# Tuning a nanobody against bacterial DNA primase

Target, bacterial DNA primase (possibly a single domain): MVEMTMQVPDKLAQRLRPMSPWLATVLELSLVRFKTPAVQTASEIIDFLSTGPSLSDVAAYTVSERAQERLRRLLALNEAGMLSSEEQAELDEIEQIEHIMTLLKAQARKQSAGEANE

Starting nanobody, numbered sequentially: EVQLLESGGGEVQPGGSLRLSCAASGFTISRYYMSWYRQAPGKQREWVSTIYAFGSTDYAESVKGRFTISRDNAKNTLYLQMSSLRAEDTAVYYCAAGNELQNPPGQPEYWGQGTLVTVKP

The predicted pose of the binder on its target:
Amino acid sequence: MVEMTMQVPDKLAQRLRPMSPWLATVLELSLVRFKTPAVQTASEIIDFLSTGPSLSDVAAYTVSERAQERLRRLLALNEAGMLSSEEQAELDEIEQIEHIMTLLKAQARKQSAGEANE
Amino acid sequence: EVQLLESGGGEVQPGGSLRLSCAASGFTISRYYMSWYRQAPGKQREWVSTIYAFGSTDYAESVKGRFTISRDNAKNTLYLQMSSLRAEDTAVYYCAAGNELQNPPGQPEYWGQGTLVTVKP
Repeated sequence: MVEMTMQVPDKLAQRLRPMSPWLATVLELSLVRFKTPAVQTASEIIDFLSTGPSLSDVAAYTVSERAQERLRRLLALNEAGMLSSEEQAELDEIEQIEHIMTLLKAQARKQSAGEANE
Repeated sequence: EVQLLESGGGEVQPGGSLRLSCAASGFTISRYYMSWYRQAPGKQREWVSTIYAFGSTDYAESVKGRFTISRDNAKNTLYLQMSSLRAEDTAVYYCAAGNELQNPPGQPEYWGQGTLVTVKP
């Protein structure tokens, strides 16, 4: 864990304050540099985190029905061996989103357990 | 086709041990949370344990300290090591899996057919 400090304009600080516990994840998602429609799934997650959700909200979060339908289609095509090059790239980017969110949910569960003990 | 196939159930004396296995096919377990559930005759299915993609684990209070969930990603297999078994552990045990993006905790997408564990009096 590394502490980083930066100066930001007051207006930006007010936008960042409610998402403060989740800011590292927002930055990780932004740094993927999405090149496929998976960017819409990442944007949904960033919007959710920007609302300042609780630890339990984050641990329970799932993506929109539209995002889930798209993922099911890609997984079905993958199982059938029928992914195009573009669809493979999209699934690879969703896998990065999955990894980032799995780590975030792990952190949320750990922090919830620590708070309950204290 | 996604399949979860449990094995290792059987009859055991009180205080005994069993190891359940769940072989997964059609997906890679390393990216999923994996859970064990059990259902005793005439009762509702109850959650037993979960292992998450990065290895943290959680247990129902009734089995904590006696059961250990683990997995072998190379074999794509989930395990439940059960020790100090009691009559109330008699149940059909189910393997389950869910994707963190699609399946809320406690609502896994995929289920096995179950394996029976009987702890004899």

All structures and binding changes here are computed predictions, and none has been confirmed by measurement.

## Across the three CDR loops

Problem: The binder's Tyr52, in CDR2, rests against target Arg109. Should we expect Y52T to leave binding intact, or change it?

Solution: The prediction is a change for the worse, with no reliable pose. Threonine may be too short to reach the arginine.

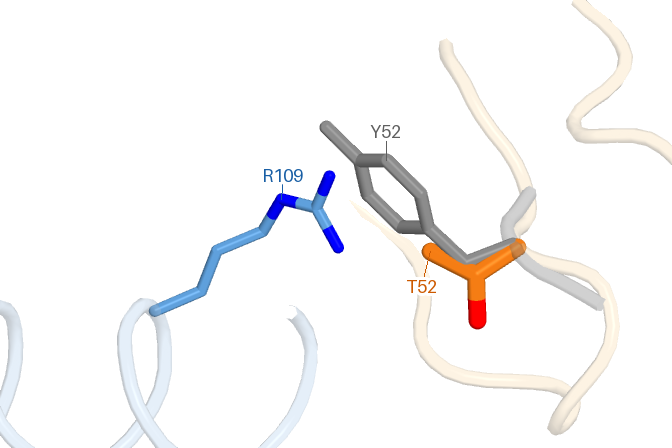
Y52T is overlaid on the earlier pose beside target Arg109, with the old side chain gray, the new one orange and target residues blue. These views use one predicted model apiece and draw its polar contacts as dashes; only those that persist from model to model count as bonds in the text.

Problem: In CDR3, Leu101 nestles among target Val63, Ile97, Glu98 and Met101, and shares a backbone hydrogen bond with Val63. Does L101Y cost us anything?

Solution: Yes, predicted binding falls sharply. The variant cannot be placed with confidence, perhaps because tyrosine is too bulky and polar for this largely hydrophobic pocket.

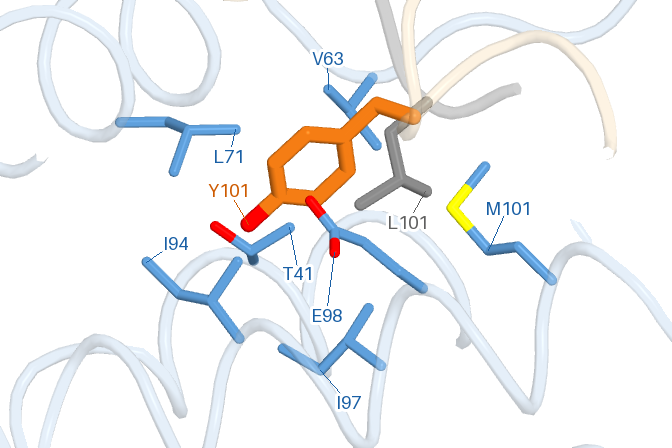
L101Y is shown with target residues including Val63, Ile97 and Met101.

Problem: Asn99, also in CDR3, hydrogen-bonds to target Glu98. What is N99S likely to do to binding?

Solution: Likely nothing, so it is not kept. Serine only grazes Glu98, which suggests that the original hydrogen bond contributes little.

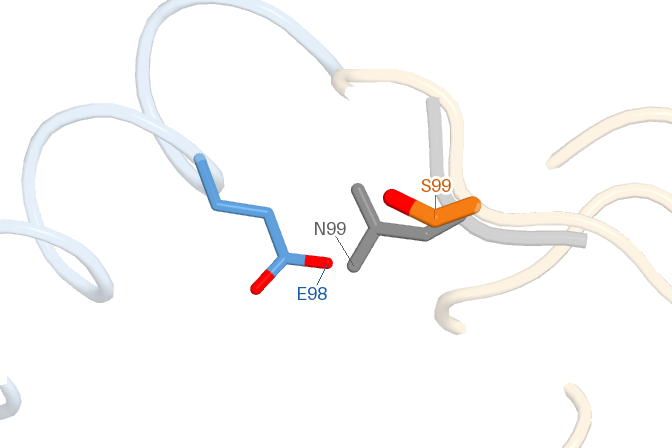
N99S is shown beside target Glu98.

Problem: Arg31, in CDR1, lies against target Glu95 and forms a salt bridge with it. Should we expect R31T to change binding?

Solution: Yes, for the worse in the model, and the pose becomes uncertain. A short, neutral side chain probably suits this acidic patch less well.

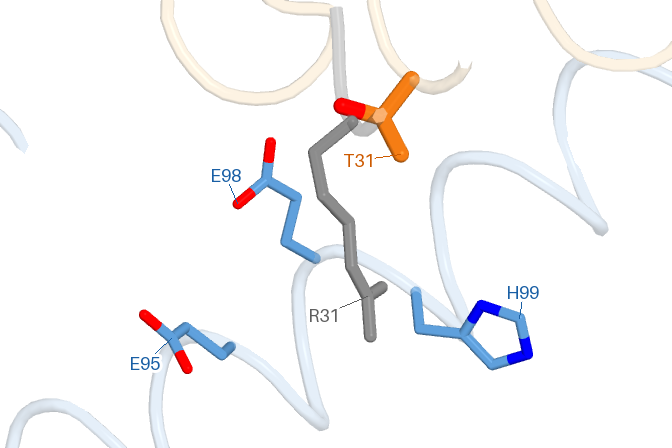
R31T is shown with target Glu95, Glu98 and His99.

Problem: Y52G removes the binder ring that meets target Arg109. Does that cost any binding?

Solution: Yes, predicted binding drops, and no dependable pose emerges. As with threonine, lost aromatic packing is a plausible cause.

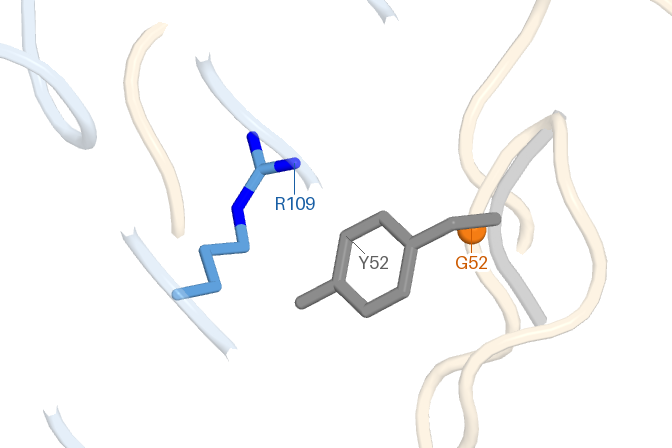
Y52G is shown beside target Arg109.

Problem: Y52W swaps the same tyrosine, next to target Arg109, for a larger ring system. What is the likely effect?

Solution: Predicted binding is about the same, so tyrosine stays. Tryptophan still leans on the arginine, supporting the idea that an aromatic face matters here. Elsewhere, binder Glu109 gains a salt bridge to target Arg72.

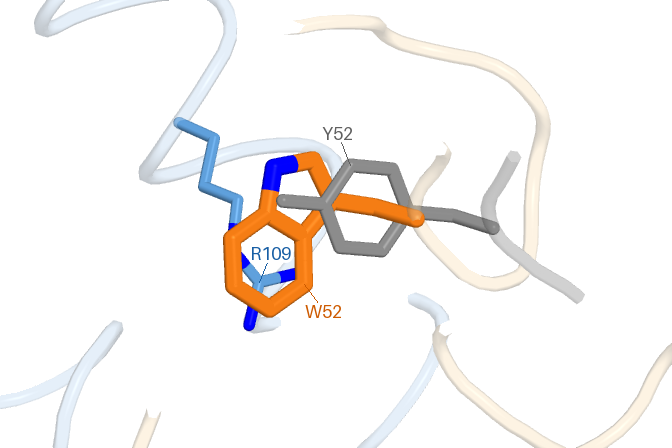
Y52W is shown beside target Arg109.

## Along CDR3

Problem: Binder Gln102 sits against target Gln68 and Leu71. Should we expect Q102E to leave binding intact?

Solution: No, the prediction is far worse, with no trustworthy pose. Glutamate has nearly the same shape, so the likely trouble is a negative charge partly buried beside leucine.

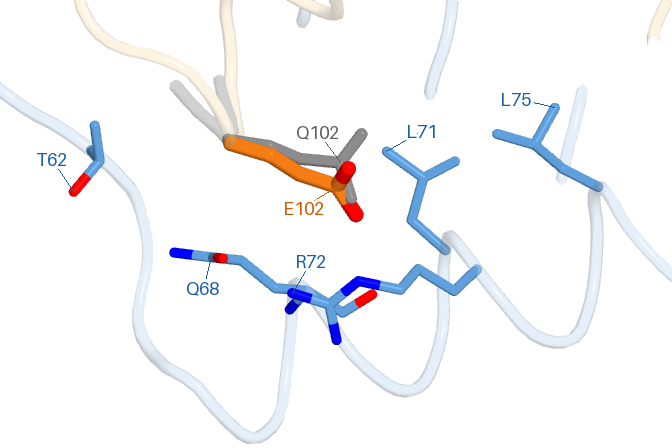
Q102E is shown with target residues including Gln68, Leu71 and Arg72.

Problem: Binder Glu100 forms salt bridges with target Lys105 and Arg109, and also meets Lys105 through packing and a backbone hydrogen bond. Does E100Y cost us anything?

Solution: Yes, much of the predicted binding is lost, and the pose is unresolved. The probable reason is that neutral tyrosine cannot replace either salt bridge.

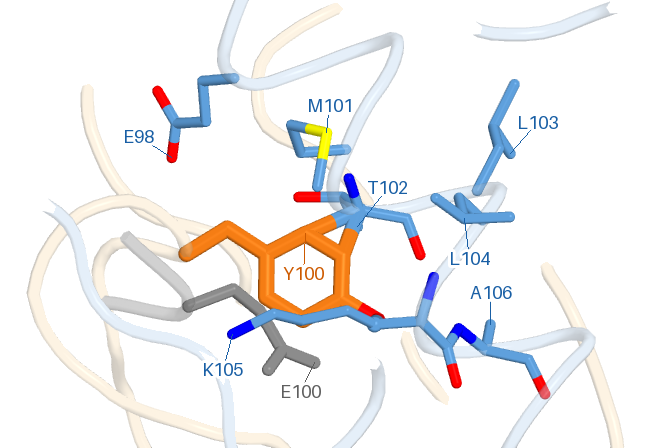
E100Y is shown with target residues including Thr102 and Lys105.

Problem: Binder Leu101 occupies the pocket lined by target Val63, Ile97 and Met101. What is L101H likely to do to binding?

Solution: Likely diminish it greatly. No convincing pose is found. Histidine and tyrosine both bring polar rings, so the pocket appears to prefer an aliphatic side chain.

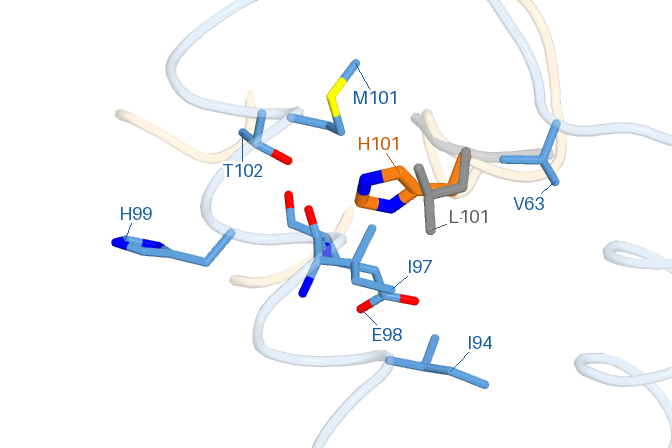
L101H is overlaid on the earlier pose, near target Val63, Ile97 and Met101.

Problem: Binder Gln107 has no lasting contact with the target. Should we expect Q107K to leave binding intact, or change it?

Solution: Leave it intact, the model says. Lysine finds no steady partner either, which may explain the tie, although binder Pro105 loses contact with target Ala60. The starting design remains the current lead.

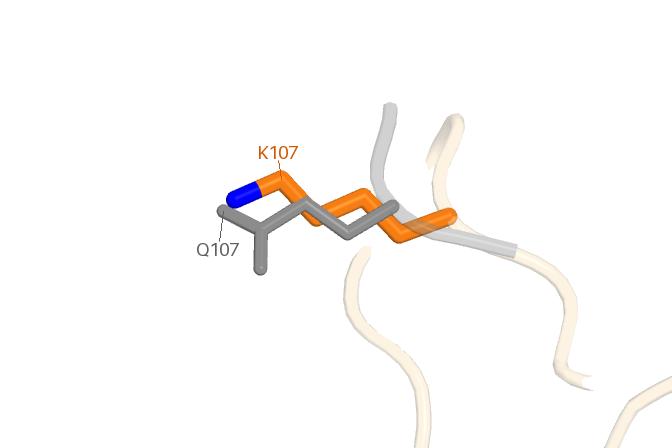
Q107K is shown with no target residue close enough to draw.

## Around target Glu95 and Glu98

Problem: Binder Asn99 offers target Glu98 a hydrogen bond. Does N99R cost us anything?

Solution: No, it brings a large predicted gain, and this variant becomes the current lead. Arginine forms a salt bridge with Glu98 and stretches along target Leu71 and Leu75, so charge and reach probably both help. Binder Thr28 gains hydrogen bonds to target Glu79, while binder Arg31 and Tyr52 lose their packing against target Glu95 and Arg109, respectively.

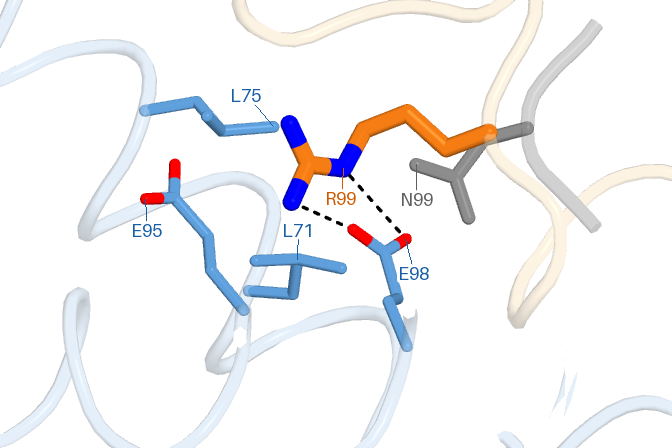
N99R is shown with target Leu71, Leu75, Glu95 and Glu98.

Problem: In the current lead, binder Arg31 touches target Leu91 and forms a salt bridge with Glu95. What is R31K likely to do to binding?

Solution: Likely enhance it greatly, so R31K joins N99R in the current lead. Lysine keeps the positive charge but only brushes target Leu75, Asn78, Leu91 and Glu95. These contacts do not explain the gain.

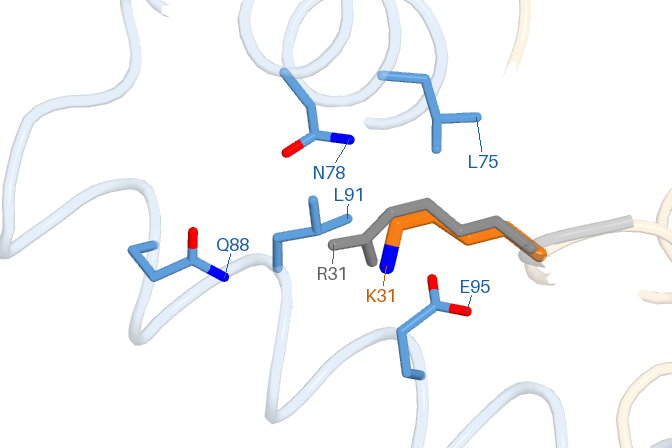
R31K is shown with target Leu75, Asn78, Gln88, Leu91 and Glu95.

Problem: Binder Arg99 now lies against target Leu75 and forms salt bridges with both Glu95 and Glu98. Should we expect R99H to change binding?

Solution: Yes, it is predicted to be much worse. Histidine touches target Leu71 and Glu98 but makes neither salt bridge, and binder Glu100 and Leu101 lose backbone hydrogen bonds to Glu98. New contacts, including a salt bridge from binder Lys31 to target Glu95, apparently cannot compensate.

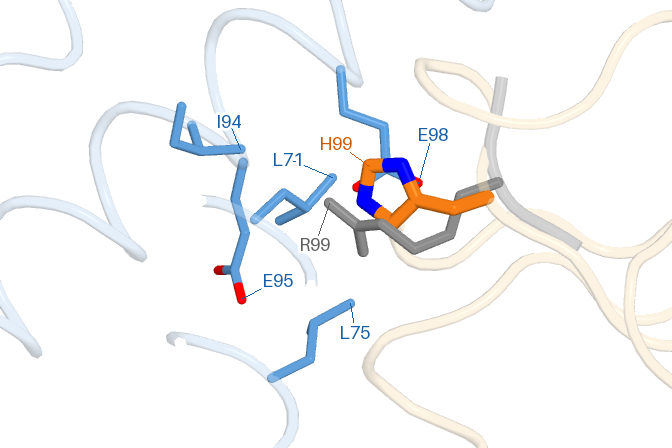
R99H is shown with target Leu71, Leu75, Ile94, Glu95 and Glu98.

## CDR2 and CDR3 against the target helices

Problem: Phe54, in CDR2, covers target His99, Thr102 and Leu103. Does F54Y cost us anything?

Solution: Yes, a great deal of predicted binding. Tyrosine keeps those contacts and adds a hydrogen bond to His99, while binder Tyr52 regains its packing against target Arg109. However, binder Thr28 loses its hydrogen bonds to target Glu79. The hydroxyl may shift the binder, though the contacts do not fully explain so large a loss.

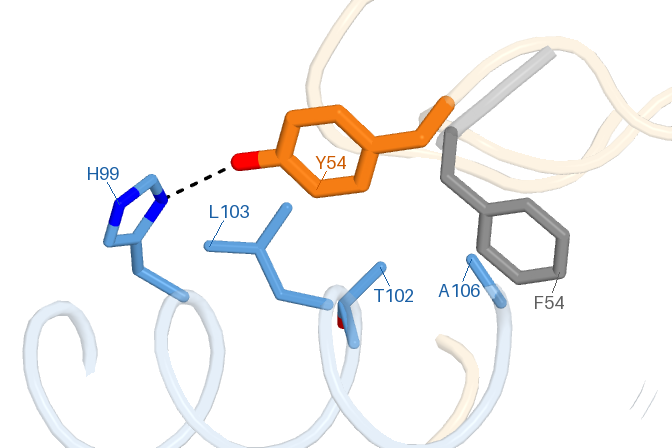
F54Y is shown near target His99, Thr102 and Leu103, with the old binder overlaid on the new pose.

Problem: Binder Gln102 still meets target Gln68 and Leu71. What is Q102V likely to do to binding?

Solution: Likely diminish it. Valine keeps only the Gln68 contact, suggesting that it is too short to span both residues. Contacts also shuffle elsewhere: target Leu71 trades binder Leu101 for Arg99, and target Glu95 pairs with binder Lys31 instead of Arg99.

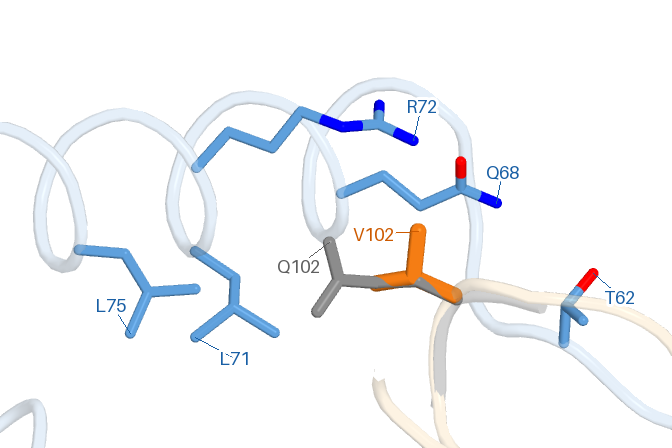
Q102V is shown with target residues including Gln68 and Leu71.

Problem: F54D puts a small acid in place of the binder ring lying on target His99, Thr102 and Leu103. Should we expect binding to stay intact?

Solution: No, it changes for the worse in the model. Aspartate reaches only Thr102, so lost nonpolar coverage is a likely cause. Binder Thr28 again lets go of target Glu79, and a few new contacts elsewhere do not seem to make up the difference.

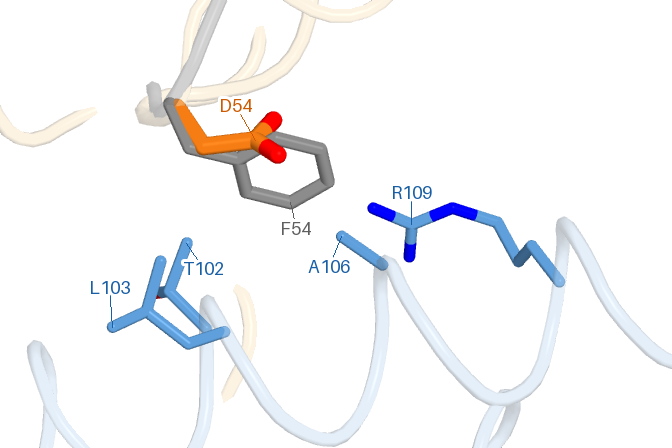
F54D is shown near target Thr102, Leu103 and Arg109, with the old binder overlaid on the new pose.

## The whole interface

The best design carries R31K and N99R and is predicted to bind far better than the starting nanobody, with a confidently modelled interface.

Final sequence: EVQLLESGGGEVQPGGSLRLSCAASGFTISKYYMSWYRQAPGKQREWVSTIYAFGSTDYAESVKGRFTISRDNAKNTLYLQMSSLRAEDTAVYYCAAGRELQNPPGQPEYWGQGTLVTVKP

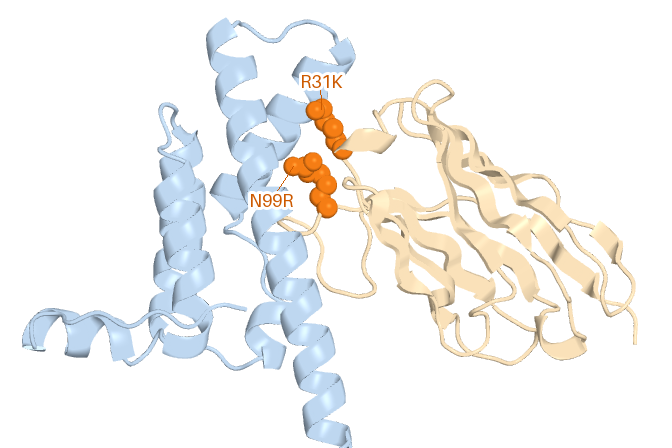
The final complex shows the target in pale blue and the binder in pale orange, with the substituted side chains as orange spheres.

The predictions favor long, positive side chains facing target Glu95 and Glu98: arginine at binder position 99 and, for less clear reasons, lysine at 31. In CDR3, they favor acidic Glu100 opposite target Lys105 and Arg109, aliphatic Leu101 in the hydrophobic pocket, and neutral Gln102 spanning target Gln68 and Leu71. In CDR2, they favor phenylalanine at 54 and an aromatic ring at 52.

They disfavor polar rings at binder positions 99 to 101, an acid or a shorter side chain at 102, threonine at 31, small residues at 52, and a hydroxyl or negative charge at 54.